Editing a minibinder against a DUF1492 domain-containing protein from Megamonas

Target sequence: MRKDKENLEIAKRYLDSVREAKLNAIAIAYRVKELKTTSKKLIAVYQMESVGGNNKKMDISDYIVRIDEEVNKQLKAMQIYAKKEQEVKECIDNLEVEDKVKRVLSMRYLSFLKWADIASTCNYSLNHVYRLHVLGLNSVLIKIK

Starting binder sequence: DDDDIDDDDEEFKKIFKMIGEPPNSSFSKEDAADLLTKFFLNKGVSSSIIDKIAKKLLKFFNI

Computed backbone of the complex, before any changes:
């Protein structure tokens, strides 16, 4: 590993893709919720005012289309996360390393625990957790190449 | 048909029964997304189950 830091970052990005996919799915879910709340308010207002209303109905129709599009994205994003989490879990499970290395990787990249919480849960020093992490990243790097 | 009903539909129905929202043609896309988001946020639901539910919902709604 001639460029150990750069190579470890490649493996780290691969593992971090699970968290990124999860955060993306959550962001879309919140956007859909906000759109639905806004559209309900607009529908209520325009029902009280609408007498053959044209332009105001057009604004509500745009919201209905946007909600449908964002809901499609929401469902797809949740599946992308689920597939990526399974893919990374399989990768970690199949690493040729000790179980304690796999456990540190799983806690960090599948359960999203902070380093201090991993150390306390496993009864390891923080330095020991960092050492296991480096061993795990090296093993992941070899497997994904 | 001989689909893997015990593997996919059984788990799918169990989850919907827990939440009380059956997946049928009157079941909106928005309802499906809300349901899946609840499973997504719950710690007890594995990504394997989320993947299966999402796959079936995407297929059901032709997404």

The site on this Megamonas protein is helical. The target's Ile26, Leu75, Met78, Tyr81 and Ala82 offer nonpolar surface, with charged groups such as Lys36, Asp68 and Glu85 around them. The 63-residue binder meets the site mainly with its second and third helices.

All structures and effects on binding here are a model's predictions, not measurements. Each round edits the template, meaning the best design so far, and is compared with it.

Round 1. In helix 3, the binder's Ile50 rests against the target's Ala82. What does Ile50→Val do?

Result: A large predicted loss, with no reliable placement of the binder. Valine is one carbon shorter, and since the target's alanine offers so little side chain, the binder probably needs isoleucine's reach.

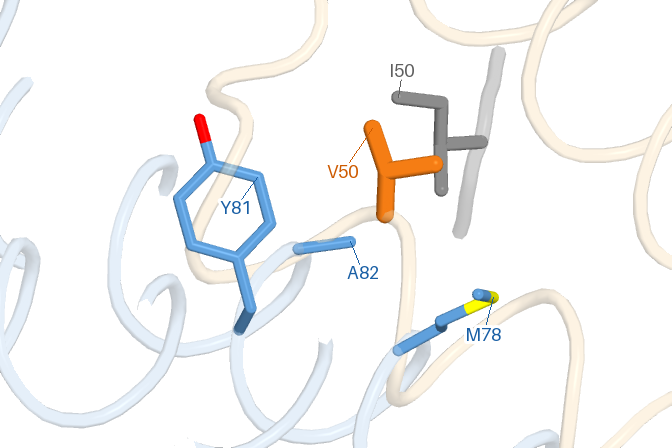
Ile50→Val, laid onto the earlier pose near the target's Met78, Tyr81 and Ala82, with the old side chain gray, the new one orange and target residues blue. These views use one predicted model apiece and draw its polar contacts as dashes; the description keeps to bonds found in a majority of the models.

Round 2. In helix 2, the binder's Lys29 forms a salt bridge with the target's Asp68, hydrogen-bonds to Asn72 and touches Val71. The binder's Phe40 lies against the target's Lys22, Ala25, Ile26, Met78 and Tyr81. How does Lys29→Arg/Phe40→Trp fare?

Result: The pair comes out far behind in the prediction and has no dependable pose. Both edits keep the chemical class but add bulk, so crowding at either position is plausible.

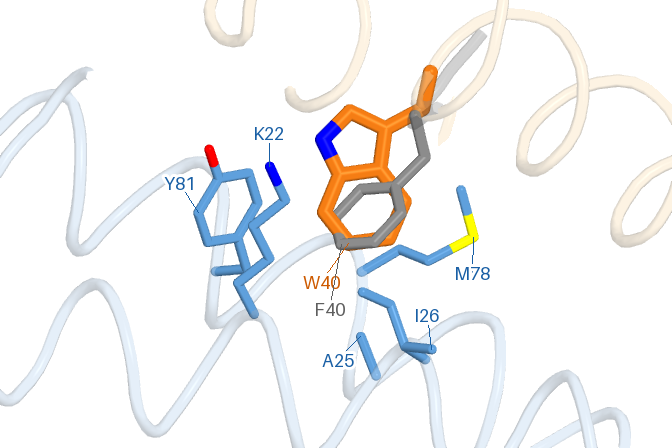
Phe40→Trp among the target's Lys22, Ala25, Ile26, Met78 and Tyr81.

Round 3. Along helix 2, the binder's Glu30 touches the target's Lys36 and Ile67, while its Ala33 meets the target's Leu75. What follows from Glu30→Phe/Ala33→Asp?

Result: The calculation strongly disfavors this variant and finds no convincing pose. One edit removes an acid beside a lysine, and the other puts a charge against a leucine. Either could be costly.

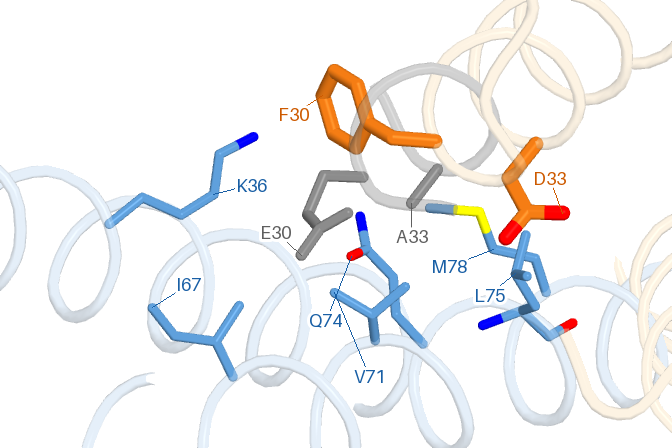
Glu30→Phe/Ala33→Asp, laid onto the earlier pose near the target's Lys36, Ile67 and Leu75.

Round 4. The binder's Leu57, in helix 3, only grazes the target's Leu75. What happens with Leu57→Ile?

Result: A predicted gain, and Ile57 enters the template. It now sits against the target's Leu75, although the binder's Leu58 loses touch with the target's Lys76. Isoleucine is the same size as leucine but branches nearer the backbone, which seems to fit this nonpolar spot better.

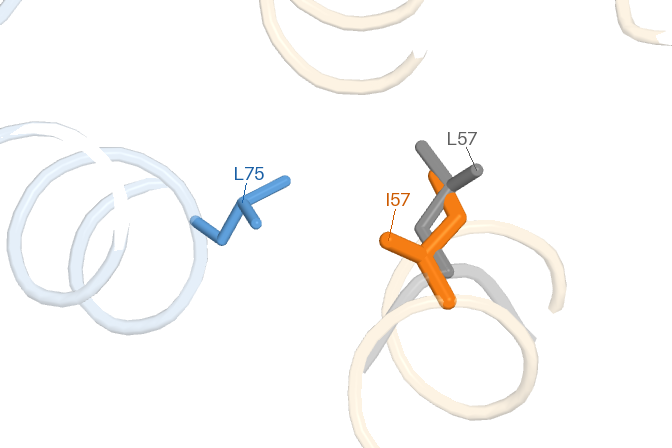
Leu57→Ile beside the target's Leu75.

Round 5. In the template, the binder's Leu41 in helix 2 touches the target's Ile26, and its Asp51 in helix 3 hydrogen-bonds to the target's Gln79 and Gln86. How does Leu41→Arg/Asp51→Asn compare?

Result: It is predicted to bind far worse, and its pose is uncertain. Arginine brings charge to a nonpolar contact, while asparagine swaps an accepting oxygen for a hydrogen-bond donor. Their effects cannot be separated here.

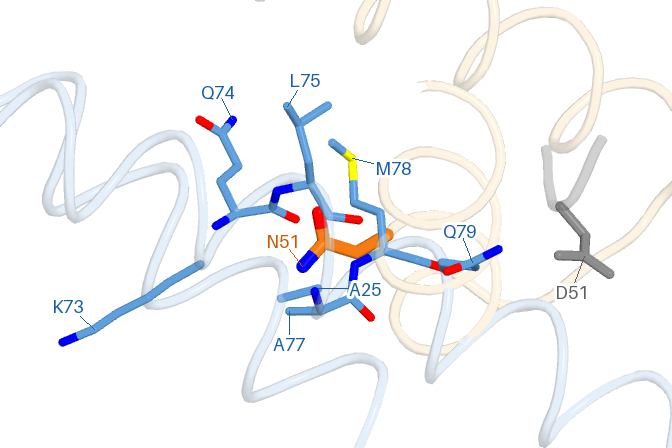
Asp51→Asn, laid onto the earlier pose, with target residues including Leu75, Met78 and Gln79.

Round 6. The binder's Thr37, in helix 2, hydrogen-bonds to the target's Gln74 and touches Met78. One turn along, its Phe40 contacts the target's Lys22, Ala25, Ile26, Met78 and Tyr81. What comes of Thr37→Tyr/Phe40→Met?

Result: The modelled interface improves, and both edits join Ile57 in the template. Tyr37 gives up the hydrogen bond but spans the target's Ile26, Ala29 and Met78. Met40 keeps the phenylalanine's partners except Ile26, and the binder's Glu30 gains a salt bridge with the target's Lys36. Flexible methionine may leave room for the tyrosine ring to cover more nonpolar surface, but neither edit can be credited alone.

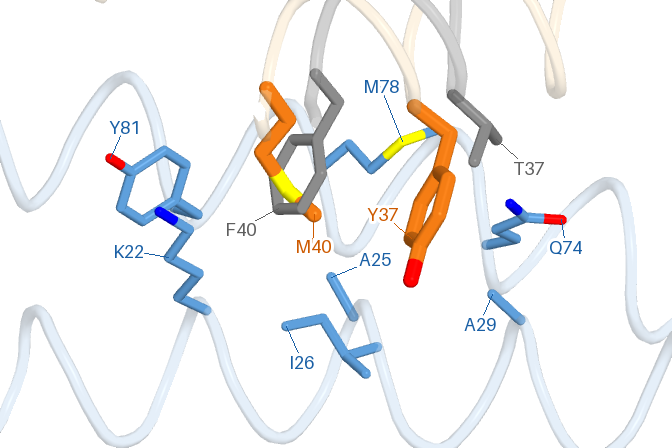
Thr37→Tyr/Phe40→Met among target residues including Ile26, Ala29, Met78 and Tyr81.

Round 7. The binder's Ala33 meets the target's Leu75, and its Asp51 hydrogen-bonds to the target's Gln79 and Gln86 while touching Lys83. What is the effect of Ala33→Val/Asp51→Leu?

Result: The modelled interface deteriorates sharply. Val33 touches the target's Gln74 and Leu75, and Leu51 lies against Ala82, Lys83 and Gln86 without the hydrogen bonds. Elsewhere the binder's Tyr37, Met40 and Ser47 lose the target's Ile26, Ala25 and Ala82, respectively. Valine may prop the helices apart, or the missing hydrogen bonds may let the binder shift.

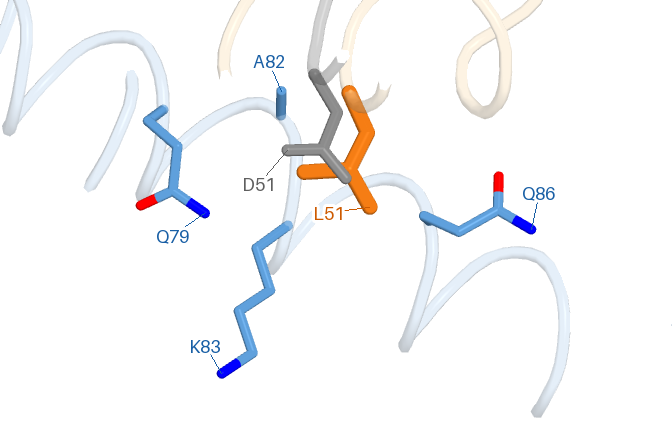
Asp51→Leu near the target's Gln79, Ala82, Lys83 and Gln86.

Round 8. The binder's Tyr37 covers the target's Ile26, Ala29 and Met78. How does Tyr37→Trp do?

Result: It comes out behind in the prediction. Tryptophan keeps the same partners, but the binder's Ser47 loses its hydrogen bond to the target's Glu85. The larger ring may nudge the binder out of position without reaching anything new.

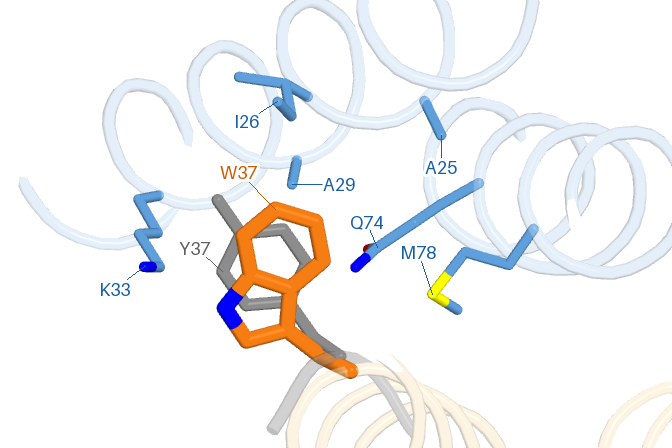
Tyr37→Trp with target residues including Ile26, Ala29 and Met78.

Round 9. The binder's Pro23 lies in a loop and makes no lasting contact with the target. Does Pro23→Lys matter?

Result: The prediction is about level, so the template stays. Lysine finds no steady partner either, which probably explains the tolerance. The binder's Asp51 loses contact with the target's Lys83, at no evident cost.

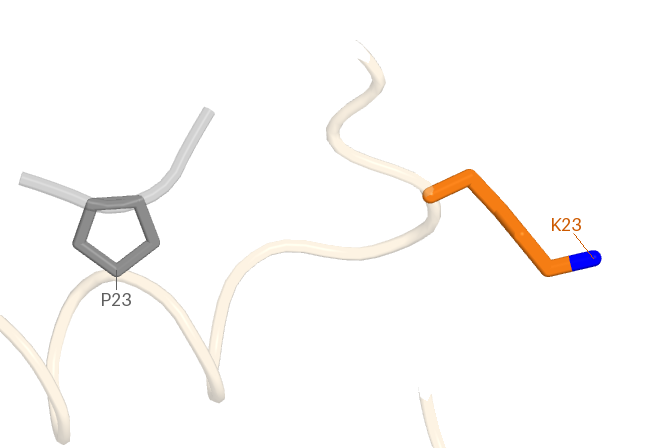
Pro23→Lys, with the old binder laid onto the new pose and no target residue near enough to draw.

Round 10. The binder's Asp8, in helix 1, has no steady target partner, and its terminal Ile63 touches the target's Asn72. What does Asp8→Glu/Ile63→Val change?

Result: Predicted binding is much the same, and neither edit is kept. Glu8 makes no lasting contact, while Val63 touches the target's Asn72 and Lys76. A chain end can probably adjust easily to a smaller side chain.

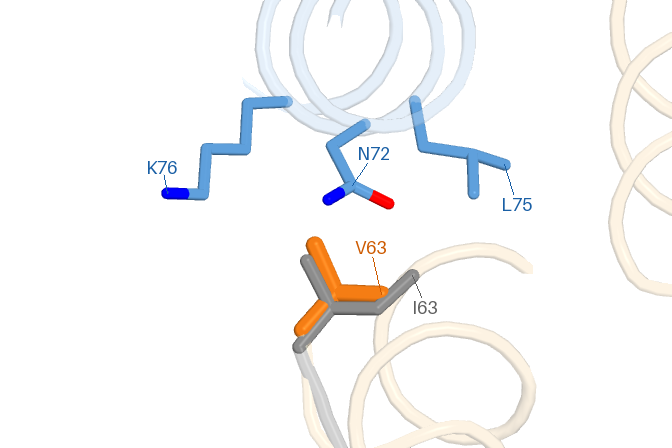
Ile63→Val near the target's Asn72, Leu75 and Lys76.

Round 11. In helix 3, the binder's Leu58 leans on the target's Leu75 and Gln79. What about Leu58→Ile?

Result: The calculation has no clear preference, and the template keeps leucine. Ile58 holds both partners and adds the target's Lys76. Either isomer apparently covers this spot adequately, so a swap that helps at position 57 need not help next door.

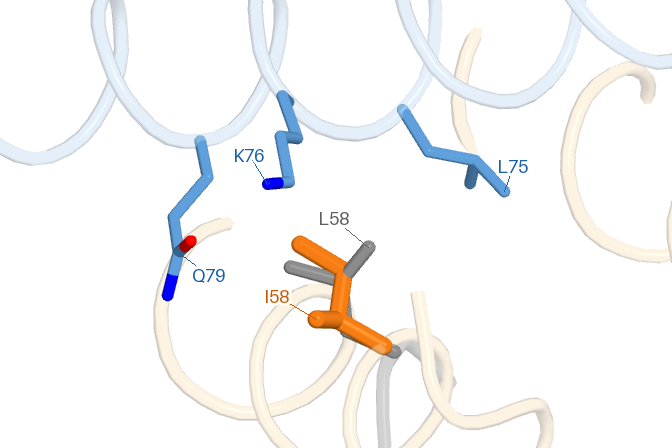
Leu58→Ile near the target's Leu75, Lys76 and Gln79.

Round 12. The binder's Asp3 sits in the acidic opening loop, without a steady target contact. How does Asp3→Glu fare?

Result: There is no real predicted change, and the edit is set aside. Glutamate keeps the charge and likewise finds no partner, so its extra length presumably matters little.

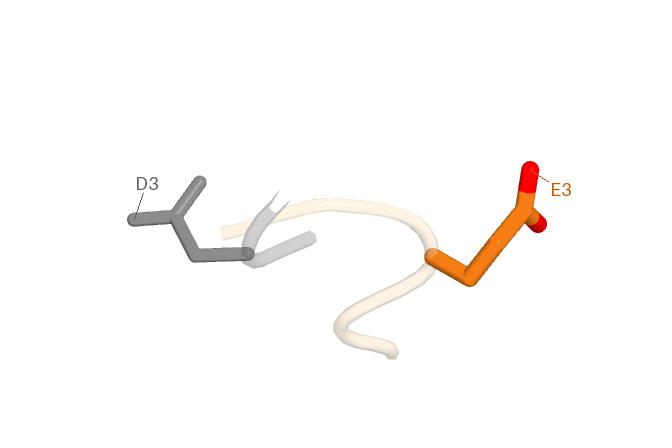
Asp3→Glu, with the old binder laid onto the new pose and no target residue within drawing range.

Round 13. The binder's Glu30 lies against the target's Lys36 and forms a salt bridge with it. What happens with Glu30→Ser?

Result: The two designs come out about even in the prediction, and Glu30 stays. Serine hydrogen-bonds to the same lysine, and the binder's Leu41 gains contact with the target's Ile26. A neutral polar partner seems able to stand in for the salt bridge.

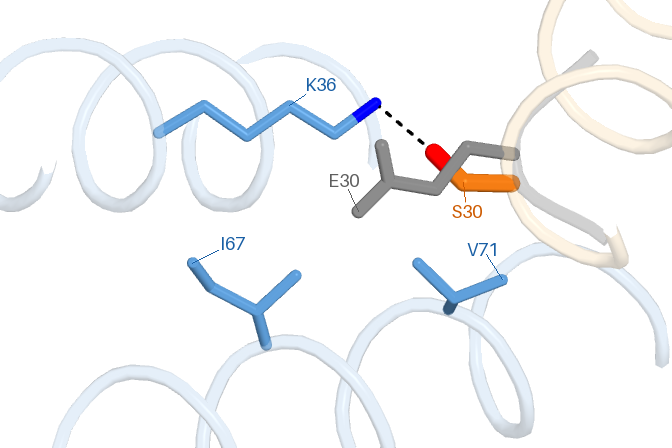
Glu30→Ser near the target's Lys36, Ile67 and Val71.

Round 14. The binder's Phe12, in helix 1, does not steadily touch the target. What follows from Phe12→Val?

Result: The modelled interface is neither clearly better nor worse, and the template is unchanged. Valine also stays off the target, the likely reason. This says little about how the lost ring affects the binder's own stability.

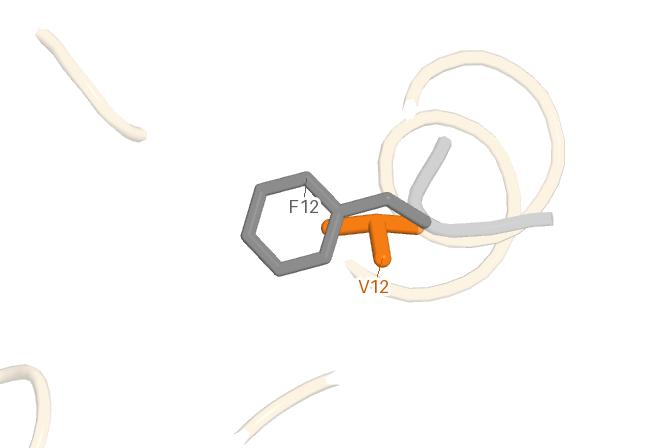
Phe12→Val, with no target residue close enough to show.

Round 15. In helix 2, the binder's Leu36 presses against the target's Met78. What does Leu36→Ser do?

Result: The variant is predicted to bind much worse. Serine only brushes the target's Leu75 and Met78. The binder's Glu30 also loses its salt bridge to the target's Lys36, and its Ser47 loses the hydrogen bond to the target's Glu85. Removing nonpolar bulk from the middle seems to loosen both ends of the interface.

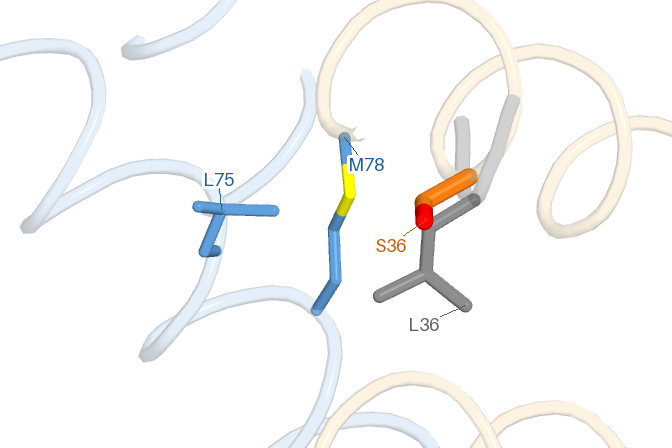
Leu36→Ser near the target's Leu75 and Met78.

Round 16. The binder's Asp1, at the tip of the opening loop, has no regular target contact, while its Ala33 meets the target's Leu75. How does Asp1→Ser/Ala33→Val compare?

Result: A large predicted loss, without a trustworthy pose. Valine is the likelier cause, since it sits at the interface and also features in round 7. Position 33 may have room only for a small side chain, though it is never edited alone.

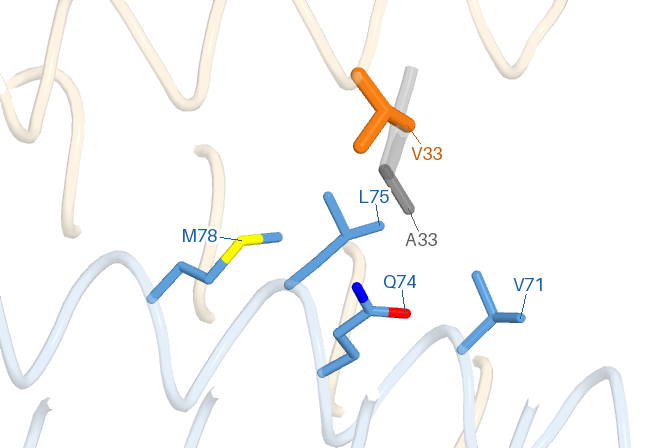
Ala33→Val, laid onto the earlier pose near the target's Val71, Gln74, Leu75 and Met78.

Round 17. The binder's Leu36 contacts the target's Met78, and its Leu58 contacts the target's Leu75 and Gln79. What comes of Leu36→Ala/Leu58→Phe?

Result: The pair is heavily disfavored by the calculation, which cannot place the binder with confidence. Alanine, like serine in round 15, removes bulk at position 36, and that may be explanation enough. The part played by Phe58 is unknown.

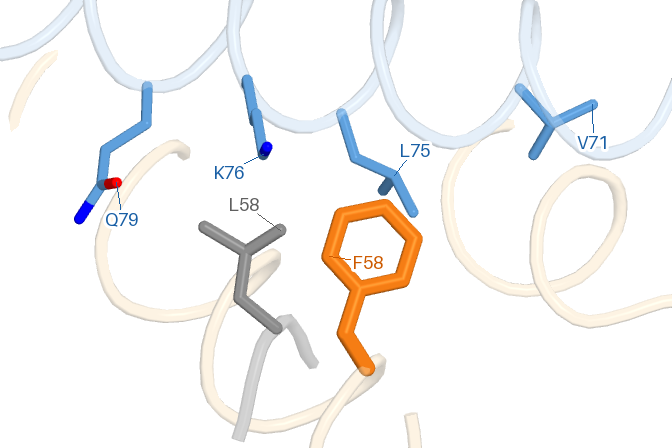
Leu58→Phe, laid onto the earlier pose near the target's Val71, Leu75, Lys76 and Gln79.

Round 18. The ring of the binder's Tyr37 lies across the target's Ile26, Ala29 and Met78. What is the effect of Tyr37→Lys?

Result: The variant falls far behind in the prediction, with no settled pose. Lysine probably cannot replace the ring's broad face, and it brings charge to a nonpolar patch.

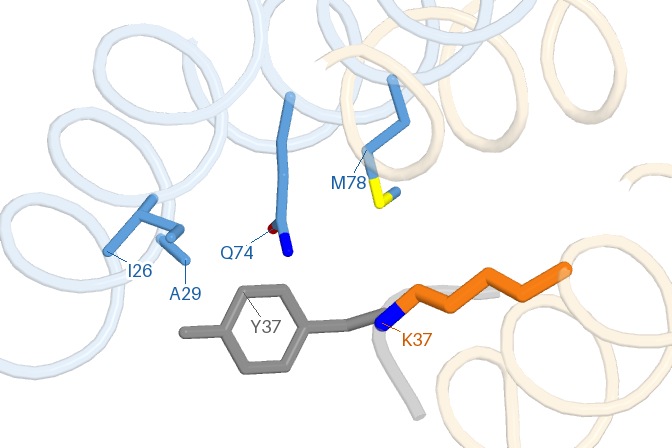
Tyr37→Lys, laid onto the earlier pose near the target's Ile26, Ala29, Gln74 and Met78.

The best design overall is the template from round 6, carrying Thr37→Tyr/Phe40→Met/Leu57→Ile. It is predicted to bind far better than the starting binder, and its modelled interface is confident.

Final binder sequence: DDDDIDDDDEEFKKIFKMIGEPPNSSFSKEDAADLLYKFMLNKGVSSSIIDKIAKKILKFFNI

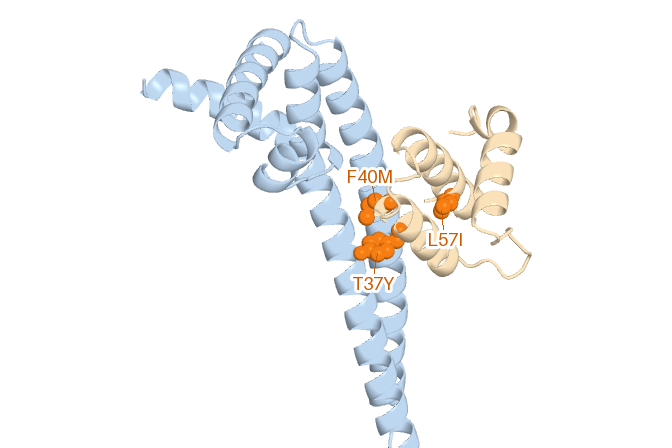
The whole final complex, with the target pale blue, the binder pale orange and side chains that differ from the start as orange spheres.

For this target, the predictions favor closely fitted nonpolar side chains on helices 2 and 3. Around the target's Met78, they favor leucine at binder position 36 and tyrosine at 37, paired with methionine at 40. Against the target's Leu75, they favor isoleucine at 57, accept leucine or isoleucine at 58, and tentatively prefer alanine at 33. Over the target's Ala82, they favor isoleucine at 50.

Polar contacts border this core in the best model. The binder's Lys29 pairs with the target's Asp68, its Ser47 with Glu85, and its Asp51 with Gln79 and Gln86, although none is tested alone. Binder position 30 accepts glutamate or serine opposite the target's Lys36, and the tested changes at 3, 8, 12, 23 and 63 make little predicted difference.

The predictions argue against shrinking binder positions 36 or 50, against tryptophan or lysine at 37, and, on the weaker evidence of paired edits, against bulk or charge at 33 and replacing the aspartate at 51.